# Shaping a helical minibinder against a DUF4468 domain protein

Target, a DUF4468 domain-containing protein from Bacteroidales: MKKIFLMLSLLISLIGTAQDKPLTYSEVIQVEGKTQSEIYGGLREWVATSFVNGKAVTQMEDQTTGTIILKAQFPFKKGGFYSAYTGKVEYILKLQSKDGRFRVEMSGITHENKPGNAPHCSLGLITTAEKSGKGGIDKGAHNKIWKEIKEKSAEQFSELITSLKALSNFSPIVEEEW

Starting binder, 73 residues: SEALMAAVLAAIRAYLEENPDSEAAQFLRQFARFLERRLSGEPPEEDEEGEPDEEDMEIMRRLLEELERRRRQ

Co-folded model of the target and the binder:
């Protein structure tokens, strides 16, 4: 009797808190023996070298808090049956440095198809929902692309983390003396 | 798979005649242009992806079923 009431109460609590949320990826990377200022400087250099040709726009830099926020994007290209979804995926990348570590957060993940494509095939903000939530006769295509955008976003985050870990694993910073 | 593509194209054209301004109309026009190219034997566009997989074929079958269902209304 007591076990059943406890299990029902827990189940009701889980149902009451389960909601779809904006898709977000986050990771903390350790950089032993480095100060916040040193890590912040390395992250600024990484941003400058990793996001060229207008692929990102810095939104905020604050050395005091060790914070860098940029708006970035990756291309999303589809042909054939799904060509109406061709465009880009935009996201916010937040880098926060502290003594010995930094945090990477990818959020605000948003799909926008290119001008000339069917406007309702811009899927907008990507959430934790399994399906896009768009109906209509093209619902199957919406849901396939929704899943693929999540997969590509996870791949993009993994690539960013790999690049940042290579920085953290110390390829030595070559100081130019003159 | 040519037979399915031809059936989908015909269903899209029929739907668009009656529903030229529907929410999906622009998507269906883009899809129809692709099907027209593939059925005519024209070479793929430079940025065109490979052959449709089984999931793509199932999406086309479901699209055909939905278009035919709506035509009966």
């Amino acid at each position: 009797m007591k076990k059943i009431f406890l299990m029902l109460s827990l189940l009701i609590s889980l149902i009451g808190t389960a909601q779809d949320k904006p898709l977000t990826y986050s990771e903390v990377i350790q950089v032993e023996g480095k100060t916040q200022s040193e890590i912040y400087g390395g992250l600024r250099e990484w941003v400058a070298t990793s996001f060229v040709n207008g692929k990102a726009v810095t939104q905020m830099e604050d050395q005091t808090t060790g914070t860098i926020i940029l708006k970035a994007q990756f291309p999303f290209k589809k042909g054939g049956f799904y060509s109406a979804y061709t465009g880009k995926v935009e996201y916010i990348l937040k880098l926060q440095s502290k003594d010995g570590r930094f945090r990477v957060e990818m959020s605000g993940i948003t799909h926008e198809n290119k001008p000339g494509n069917a406007p309702h095939c811009s899927l907008g903000l990507i959430t934790t929902a399994e399906k896009s939530g768009k109906g209509g006769i093209d619902k199957g295509a919406h849901n396939k692309i929704w899943k693929e955008i999540k997969e590509k976003s996870a791949e993009q985050f993994s690539e960013l983390i790999t690049s940042l870990k290579a920085l953290s694993n110390f390829s030595p910073i070559v100081e130019e003396e003159w | 798979s040519e037979a399915l593509m031809a059936a989908v194209l015909a269903a899209i054209r029929a739907y668009l005649e009656e529903n030229p301004d529907s929410e999906a109309a622009q998507f269906l026009r883009q899809f129809a242009r692709f099907l027209e190219r593939r059925l005519s034997g024209e070479p793929p566009e430079e940025d065109e992806e490979g052959e449709p997989d089984e999931e793509d074929m199932e999406i086309m079958r479901r699209l055909l079923e939905e278009l035919e269902r709506r035509r009966r209304q």

The target site spans three stretches: K77 to A84, G116 to C121, and G136 to K144. Below, residues numbered 77 or higher belong to the target, and lower numbers to the binder.

At the start, the binder's helix 2 lies across target F81, A118 and their neighbors, while the following loop reaches K77 and K78. Helix 3 runs along F81, Y82, K144 and I137, and helix 1 adds Y15 against I137.

All structures and outcomes here are computed, so every statement about binding is a prediction, not a measurement. Each round modifies the running best and is compared with it.

## Helix 3 and the H120 edge

Round 1 makes E66→I, and the predicted effect is negative. Both side chains pack on target I137, and the binder's distant D47 loses its contact with K77. Placing isoleucine beside isoleucine might seem attractive, but the added hydrophobicity brings no new partner. The contacts do not clearly explain the loss, and E66 stays.

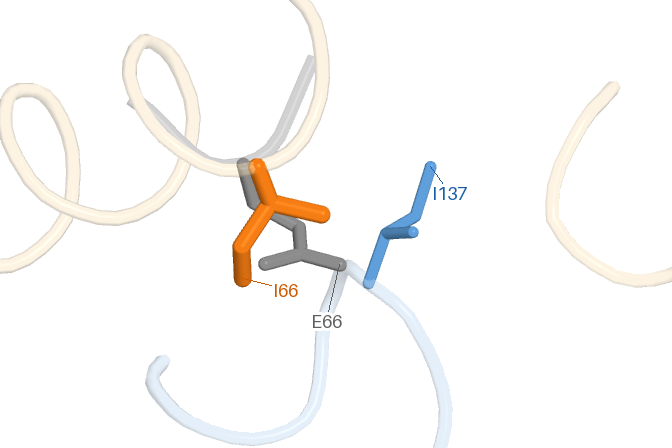
E66→I beside target I137, with the old side chain gray, the new one orange and target residues blue, as in all close-ups. Only one of the repeated predictions is pictured each time, with dashes for its possible hydrogen bonds; some don't hold up in repeat predictions, and the text doesn't count them.

Round 2 combines E48→R + E55→R + D56→E + L67→M and is strongly disfavored by the calculation. The variant has no reliable docked arrangement. In the running best, E55 and D56 both form salt bridges with target K144, and D56 also hydrogen-bonds to Y82. Arginine at 55 would put like charges together, while glutamate at 56 keeps the charge but changes its reach. Either could matter, as could the changes to E48 near G79 and G80 or to L67 on I137.

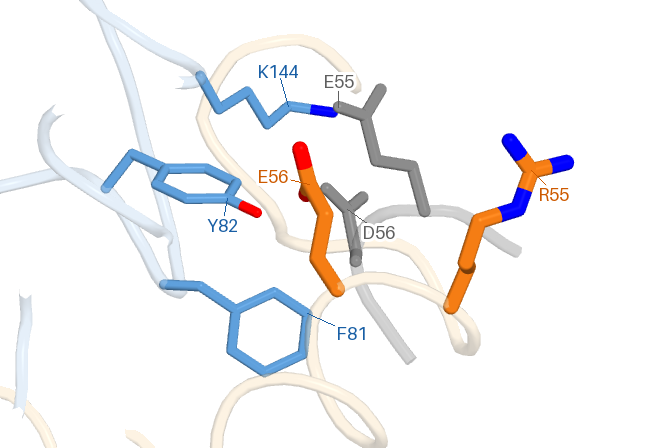
D56→E and E55→R laid onto the earlier design's pose, with target F81, Y82 and K144.

In round 3, Y15→M + E23→Y has a large negative predicted effect, again leaving the binder's placement uncertain. Y15 ordinarily packs on target I137, while E23 rests against H120 and makes a backbone hydrogen bond with it. A bulky ring at 23 may fit this edge poorly, or methionine may be a poor replacement for the ring at 15. The starting design remains the running best.

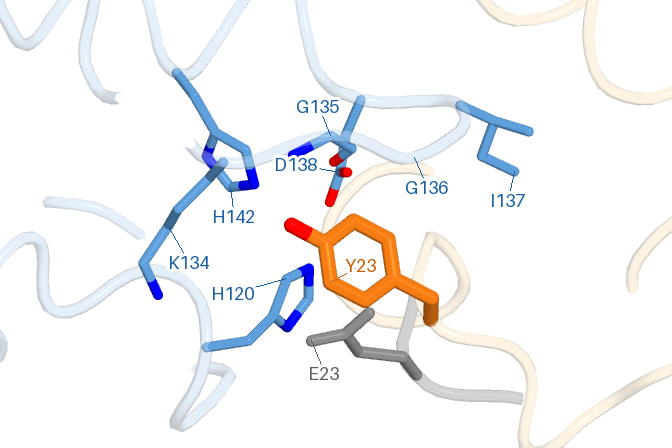
E23→Y laid onto the earlier design's pose, near target H120, K134 to D138, and H142.

Round 4 tries I59→L, which the calculation disfavors. Leucine packs on the same target residues as isoleucine: Y82, G140 and K144. The two are equal in size but branch at different carbons, so the result suggests that this spot is sensitive to shape. I59 is retained.

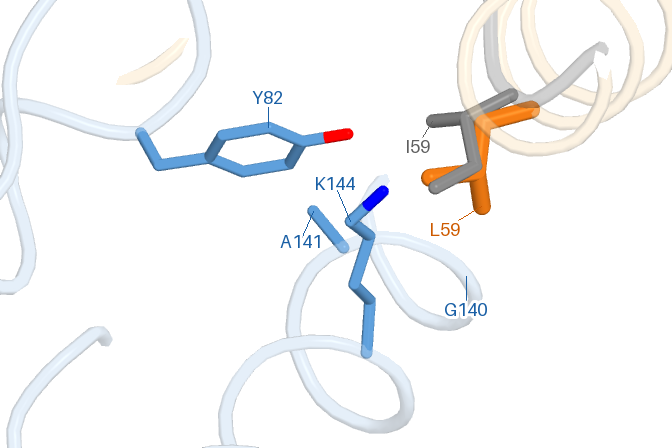
I59→L among target Y82, G140, A141 and K144.

## Helix 2 between F81 and A118

Round 5 introduces Q30→E, with a positive predicted effect. Q30 packed on target A84 and hydrogen-bonded to N117 and the backbone of A118, whereas E30 only grazes G80, F81 and S83. The binder's Q26 takes over the A84 contact and the hydrogen bond to N117. Meanwhile, the E23–H120 hydrogen bond and the F27–C121 and F34–G80 contacts disappear.

Glutamate lacks glutamine's hydrogen-bond donor, which may prompt this rearrangement, but the contacts do not show why it helps. E30 enters the running best.

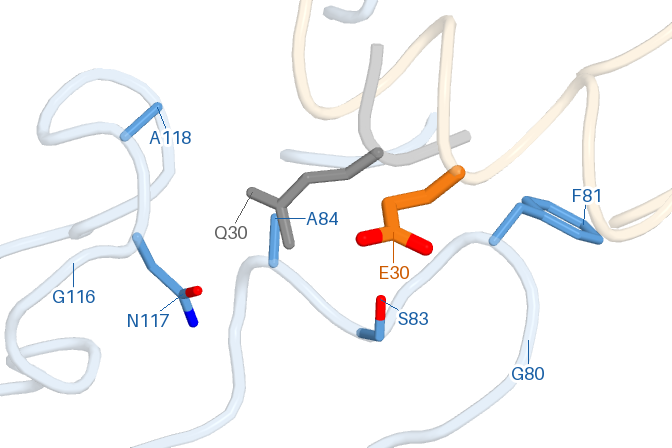
Q30→E near target G80, F81, S83, A84 and G116 to A118.

Round 6, A24→P + F27→A + F31→Q + E48→Y, is favored by the calculation. P24 sits only lightly against the target, where A24 had packed on I137. Alanine at 27 gives up the ring's packing on F81, D138 and A141. Q31 still lies on F81, and Y48 inherits the contact with G80. Elsewhere, the E23–H120 hydrogen bond and F34–G80 contact return, and Q26 leaves A84 and N117 to hydrogen-bond with the backbone of G116.

Removing two bulky rings may let helix 2 settle more comfortably, and proline often suits the start of a helix. No substitution can be credited individually, and all four carry forward.

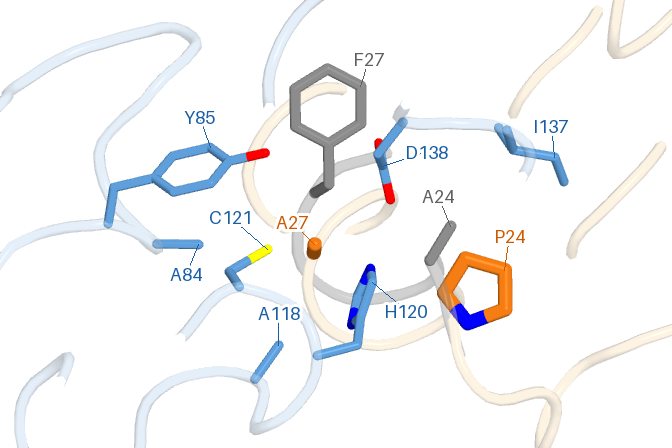
F27→A and A24→P with target A84, Y85, A118, H120, C121, I137 and D138.

## The surface around F81, Y82 and K144

For round 7, P24→N + D47→L + I59→Q + E66→L, the predicted effect is strongly negative. No dependable binding arrangement emerges. Glutamine puts a polar amide where I59 packed on target Y82, G140 and K144, and leucine at 47 removes a negative charge beside K77. Position 66 also turns hydrophobic, as in round 1, and helix 2 loses its proline. With several plausible causes, the set is dropped without singling one out.

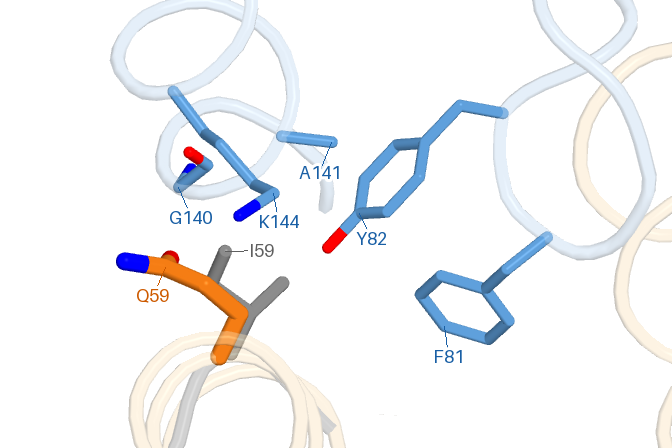
I59→Q with target F81, Y82, G140, A141 and K144.

Round 8 pairs L35→R + I59→L, and the calculation strongly disfavors it. L59 again keeps isoleucine's partners. R35 packs on target F81, which L35 had only brushed, and P52 also reaches that ring. However, Q31 and L63 lose F81, and Y48 loses G80. The long arginine may displace better-fitting neighbors, although I59→L was already disfavored alone. Neither substitution is kept.

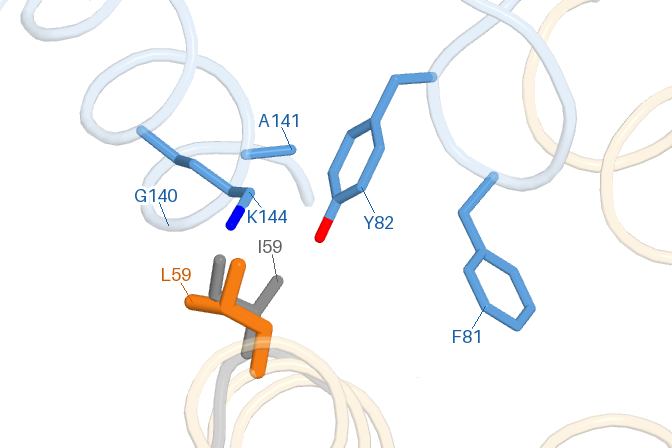
I59→L, shown with target F81, Y82, G140, A141 and K144.

Round 9 applies Q26→A + A27→F + Q31→F + I59→F. The predicted effect is large and negative, and the binder cannot be placed with confidence. Alanine cannot make Q26's side-chain hydrogen bond to the backbone of target G116. The rings at 27 and 31 reverse half of round 6, and the one at 59 adds bulk beside Y82. Crowding and a lost polar anchor are both reasonable inferences. The round 6 design stands.

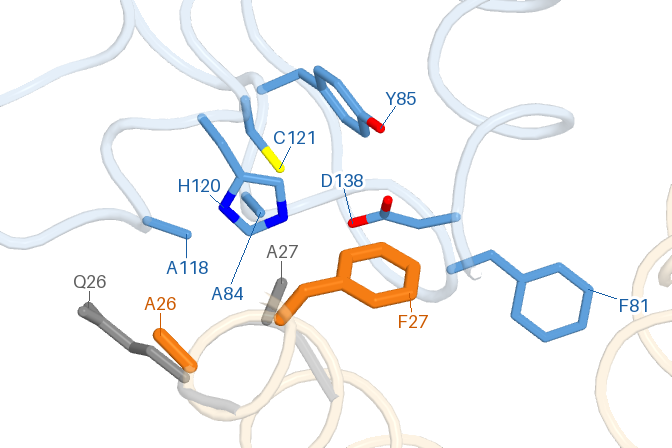
A27→F and Q26→A with target F81, A84, Y85, A118, H120, C121 and D138.

Round 10, D47→S + E55→Y + M60→V + L67→I, is heavily disfavored by the calculation. These positions had engaged target K77, K144, F81 and I137, respectively, and none of the replacements holds a lasting contact. Tyrosine cannot form E55's salt bridge, and valine has less reach than methionine.

The binder shifts, bringing V8 and L35 onto F81 and P24 onto H120, while losing the E23–H120 hydrogen bond and the Y48–G80 and I59–G140 contacts. The new packing apparently does not compensate, and the variant is set aside.

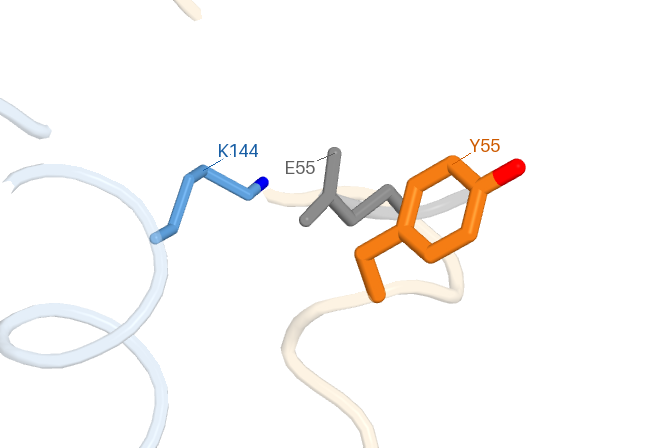
E55→Y with target K144.

## The long loop and the I137 patch

Round 11 makes S40→A, and the predicted effect is essentially neutral. Neither side chain stays in contact with the target. The following loop rearranges: Y48 moves from G80 to K77, D47 leaves K77, and E49 trades its salt bridge with K78 for packing on G79 and G80. This suggests that the loop has several comparable arrangements. S40 remains.

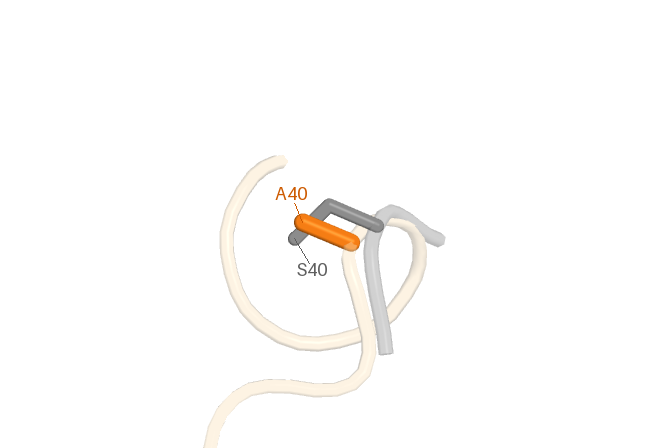
S40→A, with no target residue close enough to draw.

With E42→L + L63→M in round 12, the predicted effect is positive. Position 42 has no persistent target contact before or after. M63 packs on both F81 and I137, as leucine did, but its flexible, unbranched chain may fit between them better. L28 now reaches I137, and Q31 gains a hydrogen bond to D138. In the loop, Y48 again moves from G80 to K77, and the D47–K77 contact and E49–K78 salt bridge are lost.

Location makes M63 the likelier contributor, though an indirect effect of L42 is possible. Both join the running best.

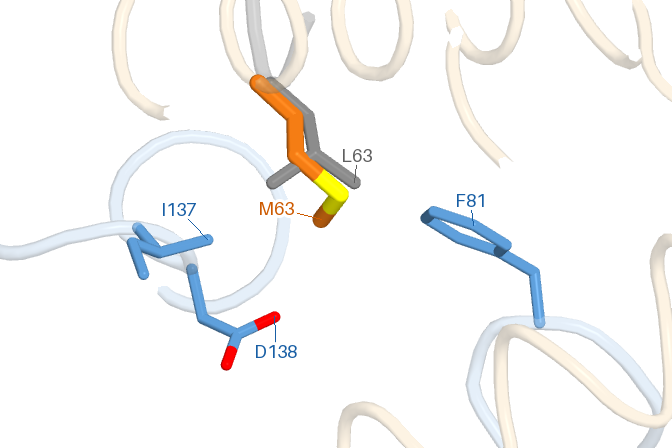
L63→M with target F81, I137 and D138.

Round 13 makes Y48→D + D56→R and is sharply disfavored by the calculation, with no convincing complex. Aspartate removes the ring that lay along target K77, K78 and G79. Arginine replaces the carboxylate that hydrogen-bonded to Y82 and paired with K144, bringing a long, positive side chain toward that lysine. Repulsion is a likely contributor, but lost loop packing may also count. Y48 and D56 stay.

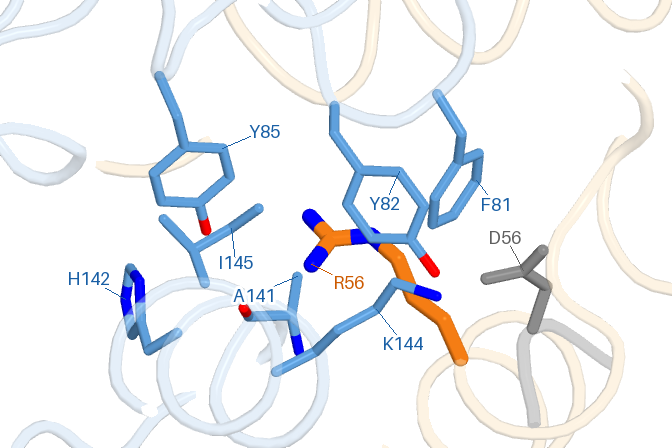
D56→R laid onto the earlier design's pose, with target F81, Y82, Y85, A141, H142, K144 and I145.

Round 14 revisits S40→A on the current running best, and the calculation shows no appreciable preference. Position 40 remains clear of the target, while E30 gains a hydrogen bond to the backbone of A84. An extra modelled bond need not improve the overall prediction, and serine is kept.

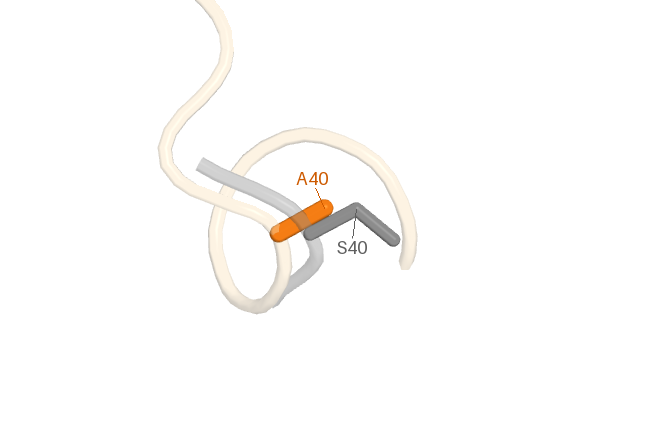
S40→A, again with no target residue near enough to show.

In round 15, L28→A + Y48→F + D56→Y + L67→A has a strongly negative predicted effect, leaving no trustworthy pose. The alanines shorten two side chains that packed on target I137. Tyrosine at 56 forfeits the salt bridge with K144, and phenylalanine at 48 keeps the ring but loses its hydroxyl. That last change seems the mildest, although the round cannot separate them.

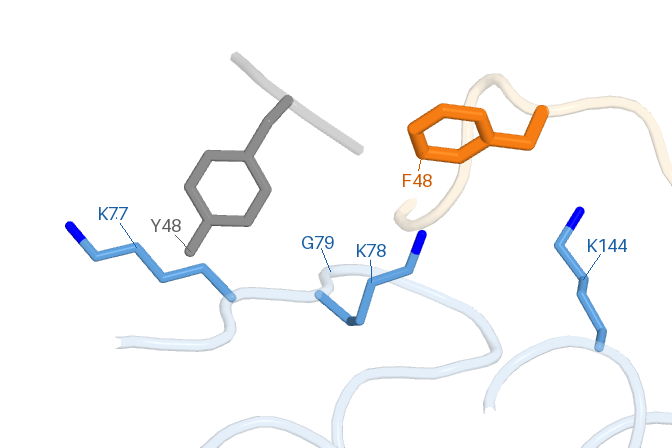
Y48→F laid onto the earlier design's pose, with target K77, K78, G79 and K144.

## The assembled interface

The best design overall comes from round 12. It carries A24→P + F27→A + Q30→E + F31→Q + E42→L + E48→Y + L63→M. The calculation strongly favors it over the start and models its interface with confidence.

Final binder: SEALMAAVLAAIRAYLEENPDSEPAQALREQARFLERRLSGLPPEEDYEGEPDEEDMEIMRRMLEELERRRRQ

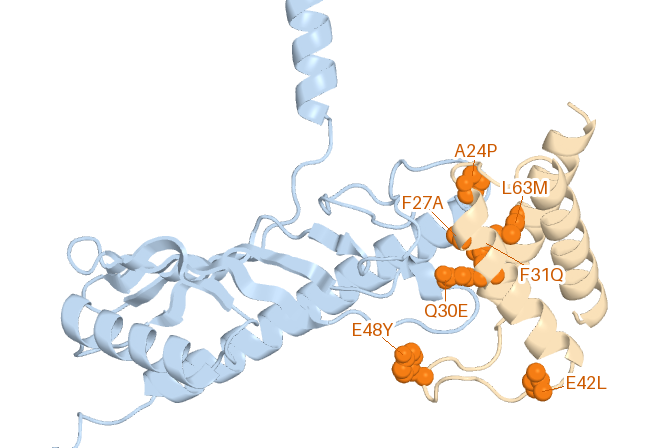
The whole final complex, with the target pale blue, the binder pale orange and side chains that differ from the start as orange spheres.

## What the target asks of a binder

The predictions favor nonpolar packing around target F81 and I137. Binder F34 and M60 cover F81, while Y15, L28 and L67 meet I137 alongside E66 and R70. M63 spans both. Against G140 and K144, position 59 does better with isoleucine than with leucine.

Beside K144, the favored designs keep the acids E55 and D56, with D56 also hydrogen-bonding to Y82. Every variant that changes either is strongly disfavored, although each carries other substitutions too.

Along helix 2, the predictions favor a small residue at 27 and polar side chains around it. Q26 hydrogen-bonds to the G116 backbone, E30 to S83, and Q31 to D138 and the F81 backbone. Just before the helix, E23 holds H120. In the long loop, Y48 lies along K77 to G79, while position 40 accepts serine or alanine.

The calculations argue against positive charge facing K144, extra aromatic bulk at 27, 31 and 59, shortened side chains on I137, and a hydrophobic replacement for E66. Apart from E66→I, these warnings rest on combined substitutions and are correspondingly less certain.